Student: The target is a DUF3253 domain-containing protein from Sneathiella, and the site is a patch of helices and adjoining loops. The binder is a nanobody, with each chain numbered sequentially.

Target: MTDARNKSDDEATSPAEEDPVIGYILRAVSSGKDVAPQEIAAAIAADRAKPTAPEDIWRKYMTAVRQQAIHLARQDKLLIIRKGEVADPNDFKGLYKLRKVSSD

Starting binder: QVQLQESGGGLVQPGGSLRLSCAASGFLSILYVMSWVRQAPGEGREWVSSITGFSGKTYYADSVKGRFTIARDNVKNTLYLLMDSLKSDDTAVYYCARSRRPGGLRNASWGQGTQVTVSS

A model of the two together, with the target as the first chain:
Amino acid sequence: MTDARNKSDDEATSPAEEDPVIGYILRAVSSGKDVAPQEIAAAIAADRAKPTAPEDIWRKYMTAVRQQAIHLARQDKLLIIRKGEVADPNDFKGLYKLRKVSSD
Amino acid sequence: QVQLQESGGGLVQPGGSLRLSCAASGFLSILYVMSWVRQAPGEGREWVSSITGFSGKTYYADSVKGRFTIARDNVKNTLYLLMDSLKSDDTAVYYCARSRRPGGLRNASWGQGTQVTVSS
Repeated sequence: MTDARNKSDDEATSPAEEDPVIGYILRAVSSGKDVAPQEIAAAIAADRAKPTAPEDIWRKYMTAVRQQAIHLARQDKLLIIRKGEVADPNDFKGLYKLRKVSSD
Repeated sequence: QVQLQESGGGLVQPGGSLRLSCAASGFLSILYVMSWVRQAPGEGREWVSSITGFSGKTYYADSVKGRFTIARDNVKNTLYLLMDSLKSDDTAVYYCARSRRPGGLRNASWGQGTQVTVSS
């Protein structure tokens, strides 16, 4: 029931339309190094914002990065790291980093 | 401990070509805008080219457009500048820089530079 008709009207090939922030997060962590969400937000802003945009334009991406990181972590597709340890995506506070899940 | 190490400079004749490299360590270059900036003798620093990390959008100063190509290898964490059709005006020290946005070199991290000399 939650088909392509609700999200995309041209479901002729595949439902590849995810929030592009998910792709940015997964590419950012693909090396296996821990990445701060602020770094990802800044990189998205550098790709999307005009050079004349305010220096703090990256902040507008912070909510989206956090929301998608939690979403991915709840699906075991990403780790949220606090103080070097895996955090509960449903209950964490303070500074965090993101780490890829090892799929072995 | 961000480190940027340029290489590939040298002496070349007008019309010649060079490839500059910038090895980056201490950060993931895909998360930043990487740039080439040059400084000719007796002049201030002049922005040359930038590339964004995720989409790889490229930007060039008018003075080098069509002759220079910026590229990035995210696996090697290395930035390149392919310079063709070199002119004497291209003589400068070339620096690699890391910044958060295109054209925004305030608070950039810089390498030590590599000398390019175009002379007959």

How do they meet?

Tutor: All structures and outcomes here are computed, and none is backed by experiment. In the binder's CDR1, Leu28 rests on target Lys33, and Leu31 on Glu39. In CDR2, Phe54 nestles among target Tyr24, Arg27, Ala28, Ala43, Ile44 and Asp47, while Thr52, Ser55 and Lys57 hydrogen-bond to Asp47. CDR3 reaches target Ala46, Ala53 and Glu55. Each step makes substitutions in the parent sequence, the best binder so far.

Student: Do Pro102Leu and Arg106Lys make the modelled binder less effective?

Tutor: Yes, it is predicted to be less effective. Pro102's contact with target Ala46 and Arg106's salt bridge to target Glu55 both vanish, and the binder shifts. Lysine keeps the charge but may lack arginine's reach.

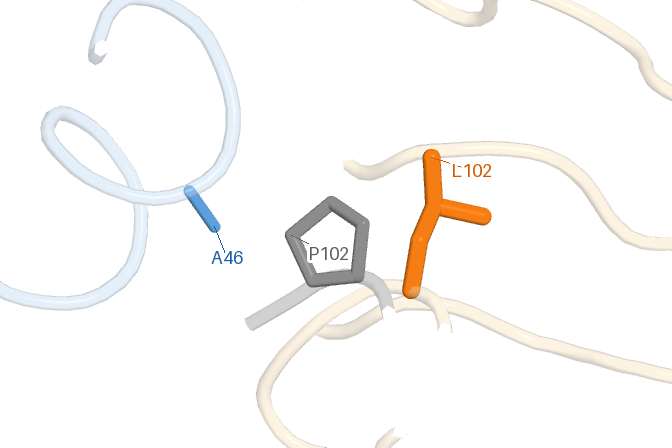
Pro102Leu beside target Ala46, with the old side chain gray, the new one orange and target residues blue. Each close-up shows one of several predicted models, with close polar atoms joined by dashes; the description keeps to bonds found in a majority of the models.

Student: Could Phe54Met with Arg106Lys weaken the predicted interaction?

Tutor: Yes, it likely does. Met54 still touches target Tyr24, Arg27 and Ala28, but gives up the ring's contacts with Ala43 and Ile44. Lys106 again misses the salt bridge.

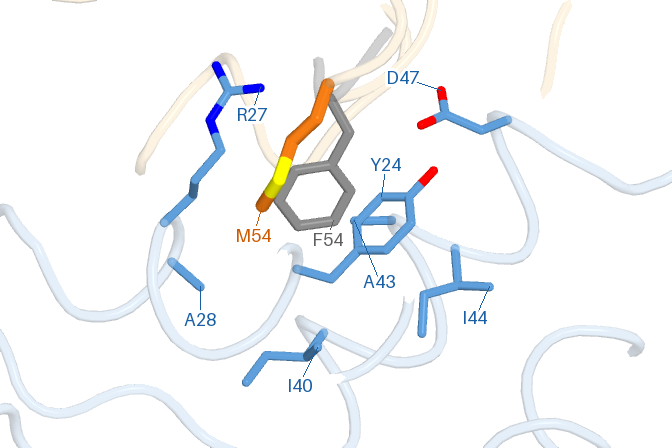
Phe54Met among target Tyr24, Arg27, Ala43 and Ile44.

Student: Does the Leu28Ile, Ile30Trp and Ser55Asp variant lose or gain predicted affinity?

Tutor: It is predicted to lose a great deal, and has no reliable placement on the target. Aspartate puts a negative charge where Ser55 bonds to target Asp47, so repulsion is plausible, though the bulky tryptophan may also interfere.

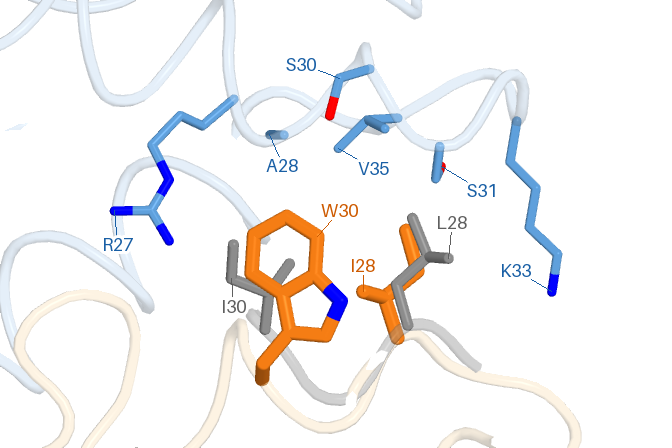
Leu28Ile and Ile30Trp near target Arg27 and Lys33.

Student: Do Leu28Tyr and Lys57Tyr render the binder less effective?

Tutor: No, it is predicted to be about equally effective, so the parent sequence stays. Tyr28 trades target Lys33 for contact with Ser31 and a hydrogen bond to Ser30, while Tyr57 loses the bond to target Asp47's backbone. These changes may cancel.

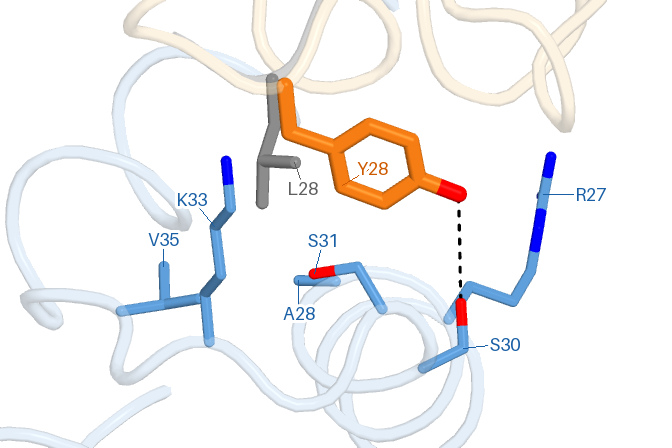
Leu28Tyr near target Ser30, Ser31 and Lys33.

Student: Could Tyr32Glu, Gly53Ser and Phe54Leu weaken the interaction?

Tutor: Yes, severe weakening is expected, with no convincing complex to inspect. Leucine replaces a well-surrounded ring, serine adds bulk beside it, and glutamate would sit near target Glu39. Any of these could contribute.

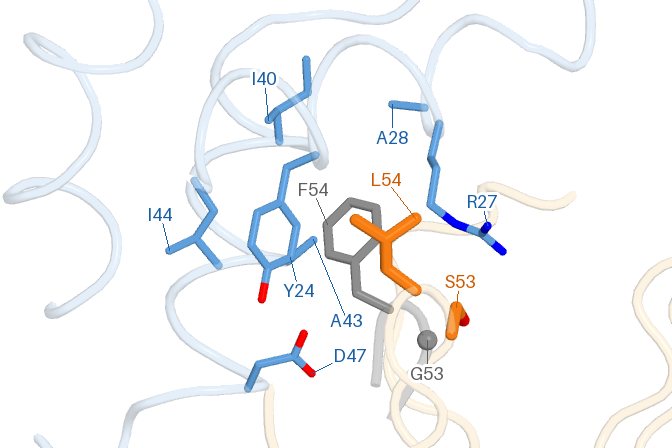
Phe54Leu and Gly53Ser near target Tyr24, Arg27 and Asp47.

Student: Which way does computed affinity move with Leu28Ser and Phe54Asn?

Tutor: Computed affinity falls steeply, and the binder's position becomes uncertain. Both substitutions exchange hydrophobic side chains for smaller polar ones, probably sacrificing packing against target Lys33 and the patch around Tyr24.

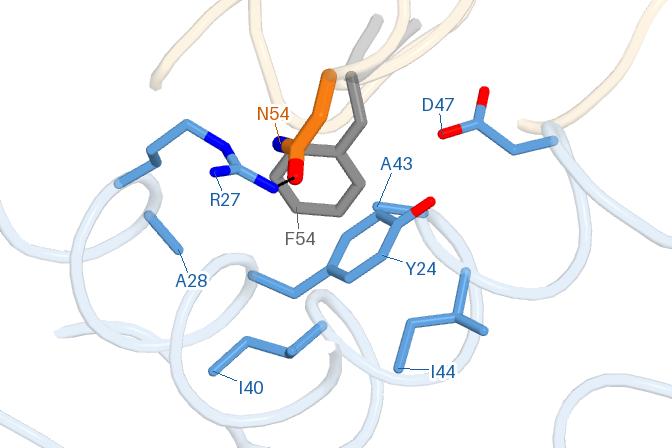
Phe54Asn among target Tyr24, Ala28 and Ala43.

Student: Is the binder less effective with Leu31Phe and Phe54Asn?

Tutor: Yes, far less in the prediction, which finds no dependable arrangement. Asparagine again seems ill suited to a largely nonpolar patch, although the larger Phe31 might also crowd target Glu39.

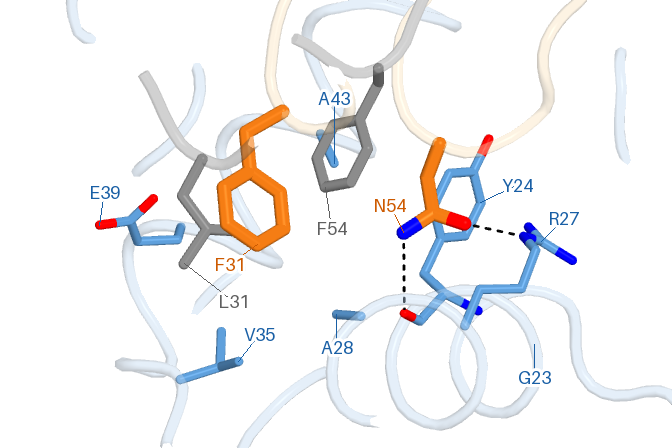
Phe54Asn and Leu31Phe near target Tyr24, Val35 and Glu39.

Student: Could Phe54Ile with Arg101Gly weaken the interaction?

Tutor: Yes, it is expected to weaken greatly, leaving no trustworthy bound structure. In the parent sequence, Arg101 bonds to target Ala53's backbone and leans on Glu55. Glycine removes that side chain and may loosen CDR3, but its effect cannot be separated from isoleucine's here.

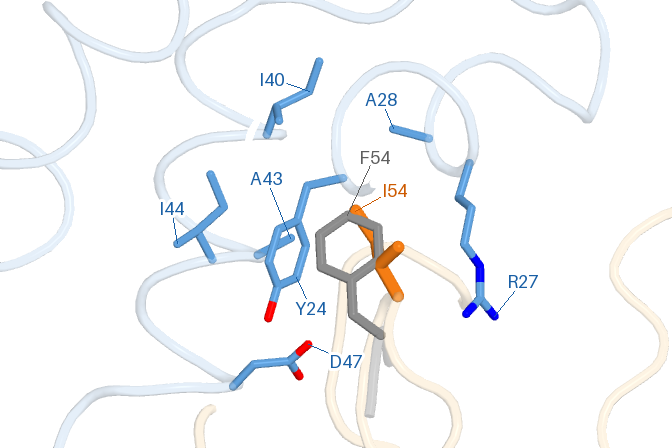
Phe54Ile among target Tyr24, Ala28, Ile40 and Ala43.

Student: Is predicted affinity lost or gained with Leu28Ile, Phe54Tyr and Pro102Glu?

Tutor: A large loss is predicted, and no clear docking emerges. Tyrosine's hydroxyl may be hard to bury between the target's helices, and glutamate brings a charge to where proline meets target Ala46.

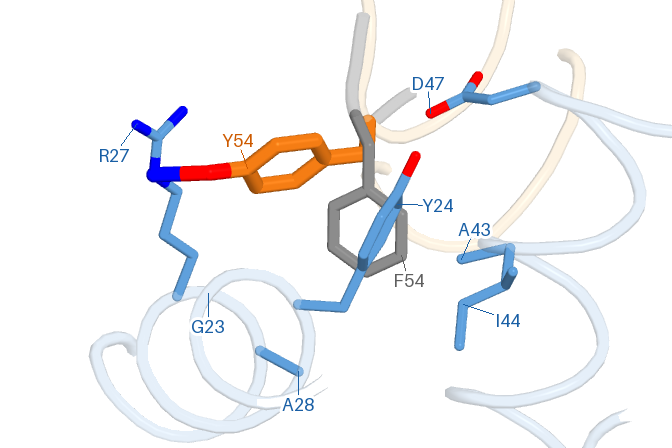
Phe54Tyr among target Tyr24, Arg27 and Ile44.

Student: Do Pro102Ala and Arg106Lys leave the binder less effective?

Tutor: Yes, modelled binding is poorer. The contacts these positions make with target Ala46 and Glu55 disappear as the binder moves. All three steps containing Lys106 lose the salt bridge, which suggests arginine matters, though it never changes alone.

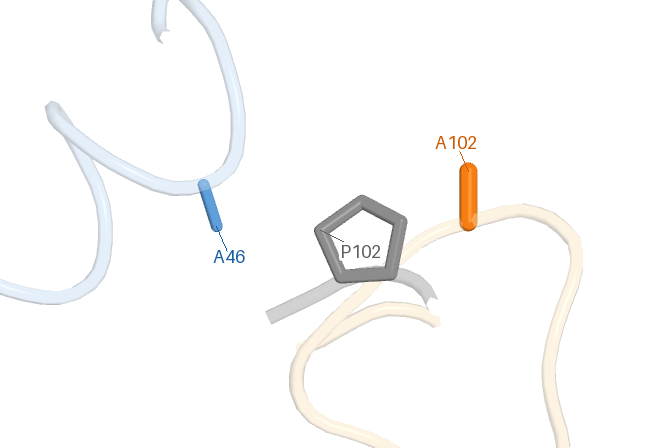
Pro102Ala beside target Ala46.

Student: Could Leu31Val, Thr52Asp and Arg101Met weaken the interaction?

Tutor: Yes, the predicted weakening is drastic, and the binder cannot be placed with confidence. Thr52 hydrogen-bonds to target Asp47, so aspartate there may repel its former partner. The other substitutions' roles are unresolved.

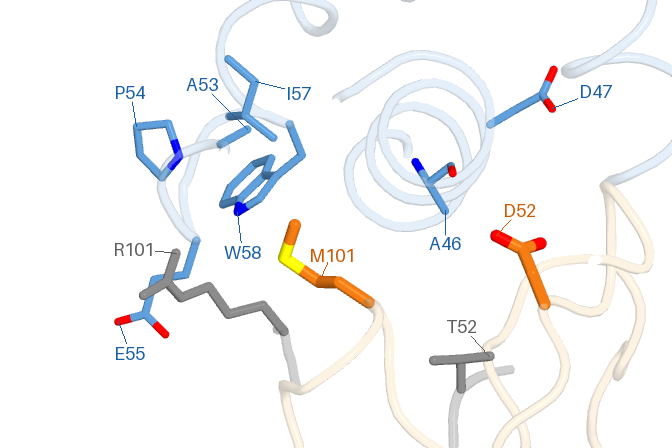
Arg101Met and Thr52Asp near target Asp47, Glu55 and Ile57.

Student: Does the Leu28Gln and Arg101Met variant lose or gain predicted affinity?

Tutor: It gains predicted affinity and becomes the parent sequence. Gln28 leaves target Lys33 to hydrogen-bond with Ser31 and Ala28's backbone. Met101 gives up arginine's bond to target Ala53 and lies against Ala45, Ala46, Glu55, Ile57 and Trp58, a mostly hydrophobic surface that plausibly prefers an uncharged chain. The binder also shifts, bringing its Arg100 against target Ala42. Either substitution could drive the gain.

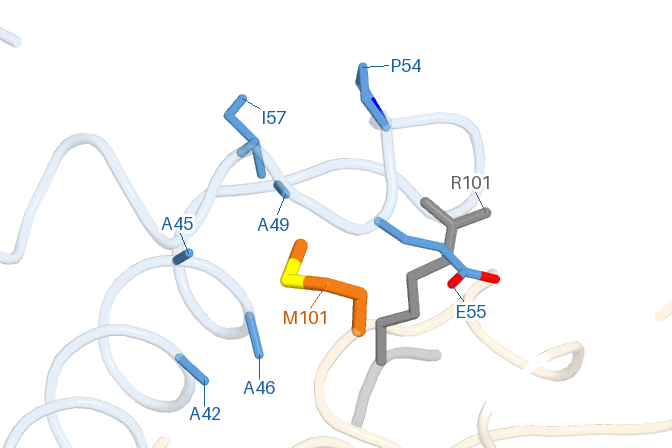
Arg101Met among target Ala45, Ala46, Glu55 and Ile57.

Student: Do Tyr32Leu, Ser55Lys and Arg100Gln make this new parent less effective?

Tutor: Yes, less effective binding is predicted. Each loses hydrogen bonding to the target: Tyr32 with Glu39, Ser55 with Asp47, and Arg100 with Gln38's backbone. Despite its opposite charge, Lys55 merely rests against target Asp47.

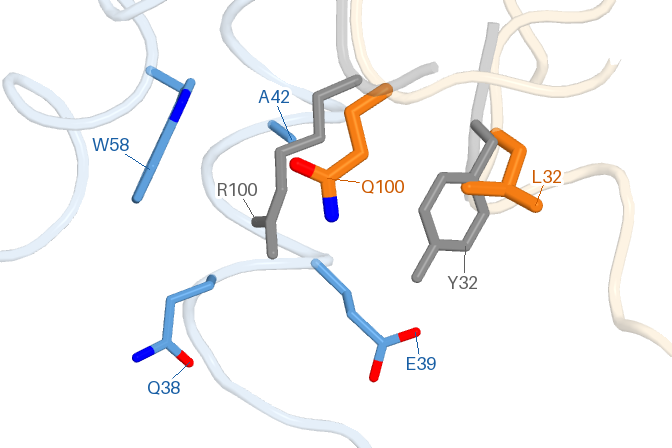
Arg100Gln and Tyr32Leu near target Gln38, Glu39, Ala42 and Trp58.

Student: Could Gly56Glu and Gly103Leu weaken the interaction?

Tutor: That is unlikely; they are predicted to strengthen it, and both carry forward. Leu103 settles against target Pro51, which glycine only grazes. Position 56 makes no lasting contact before or after, so the added nonpolar packing is the likelier cause, though it is not isolated.

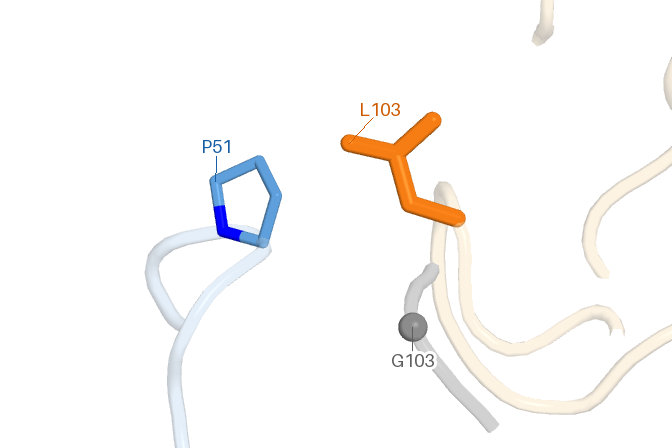
Gly103Leu beside target Pro51.

Student: Do Phe54Ile and Met101Leu lower or raise computed affinity?

Tutor: They lower computed affinity, so neither is kept. Ile54 picks up target Ala28 but loses Ile44 and a backbone hydrogen bond with Arg27. Leu101 exchanges target Ala46 for Ala45, and binder Ser55 loses its backbone bond with target Asp47.

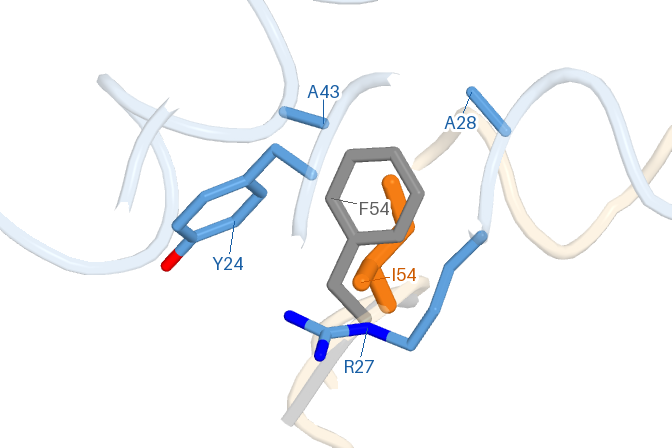
Phe54Ile near target Tyr24, Arg27, Ala28 and Ala43, with the old binder laid onto the new pose.

Student: Do Thr52His, Phe54Ile and Met101Leu together render the binder less effective?

Tutor: No, it is predicted to be more effective, and all three enter the parent sequence. Only His52 distinguishes this from the previous step, so it makes the difference in this setting. It bonds to target Asp47 as threonine does, so that contact alone explains little. Perhaps it reseats its neighbours: Ile54 now reaches target Ile40, and Leu101 covers target Ala45, Ala46, Glu55 and Ile57.

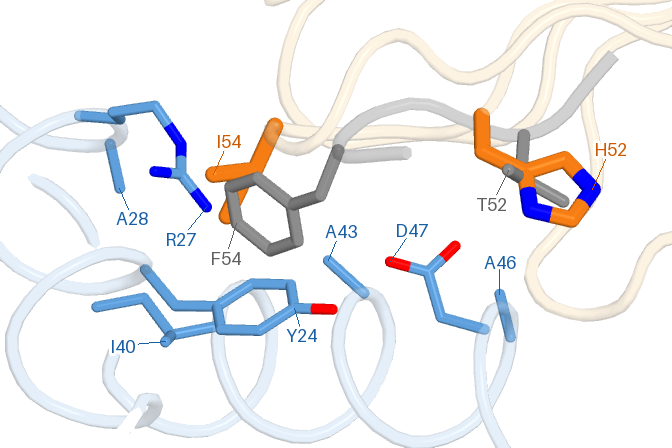
Phe54Ile and Thr52His near target Tyr24, Ile40 and Asp47.

Student: Could Gln28Asp and Leu101Gly weaken the interaction?

Tutor: Yes, a much weaker interaction is expected. Gly101 only brushes target Ala46, abandoning the surface leucine covers. Asp28 bonds to target Ser31 but loses glutamine's contacts with Lys33 and Asp34. The lost hydrophobic packing probably contributes.

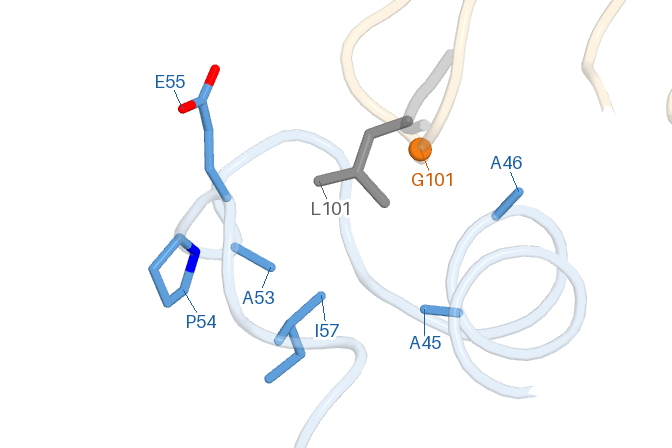
Leu101Gly among target Ala45, Ala46, Glu55 and Ile57.

Student: Which design is best overall?

Tutor: The one carrying Leu28Gln, Thr52His, Phe54Ile, Gly56Glu, Arg101Leu and Gly103Leu. It is predicted to bind far better than the start, with a confidently modelled interface.

Its sequence: QVQLQESGGGLVQPGGSLRLSCAASGFQSILYVMSWVRQAPGEGREWVSSIHGISEKTYYADSVKGRFTIARDNVKNTLYLLMDSLKSDDTAVYYCARSRLPLGLRNASWGQGTQVTVSS

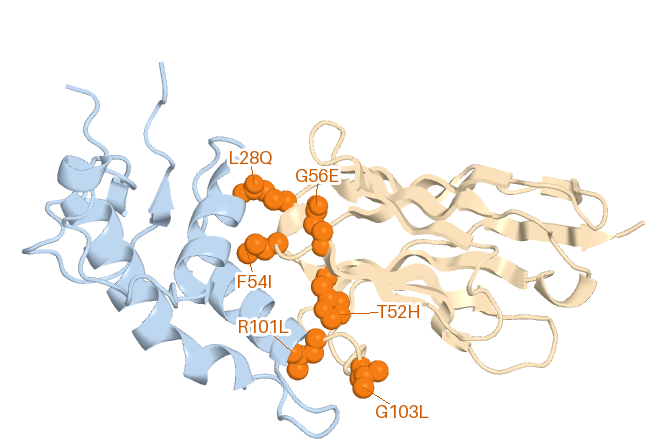
The final complex, with the target pale blue, the binder pale orange and side chains that differ from the start as orange spheres.

Student: What does this target want from a binder?

Tutor: The predictions favor two hydrophobic anchors: Ile54 against target Tyr24, Ala28, Ile40 and Ala43, and Leu101 against target Ala45, Ala46 and Ile57. That pair beats phenylalanine and methionine with His52 present, but not with Thr52. Binder Leu31, Pro102 and Leu103 extend the packing to target Val35, Ala46 and Pro51, and Arg100 lies on target Ala42 and Trp58.

Around these, they favor polar partners: Gln28 for target Asp34's backbone, Tyr32 for target Glu39, His52 and Ser55 for target Asp47, and Arg106 and Asn107 for target Glu55. They disfavor acidic side chains facing target Asp47 or Glu39, asparagine at binder position 54, glycine at 101 and lysine at 106, though each of these warnings comes from substitutions made in combination.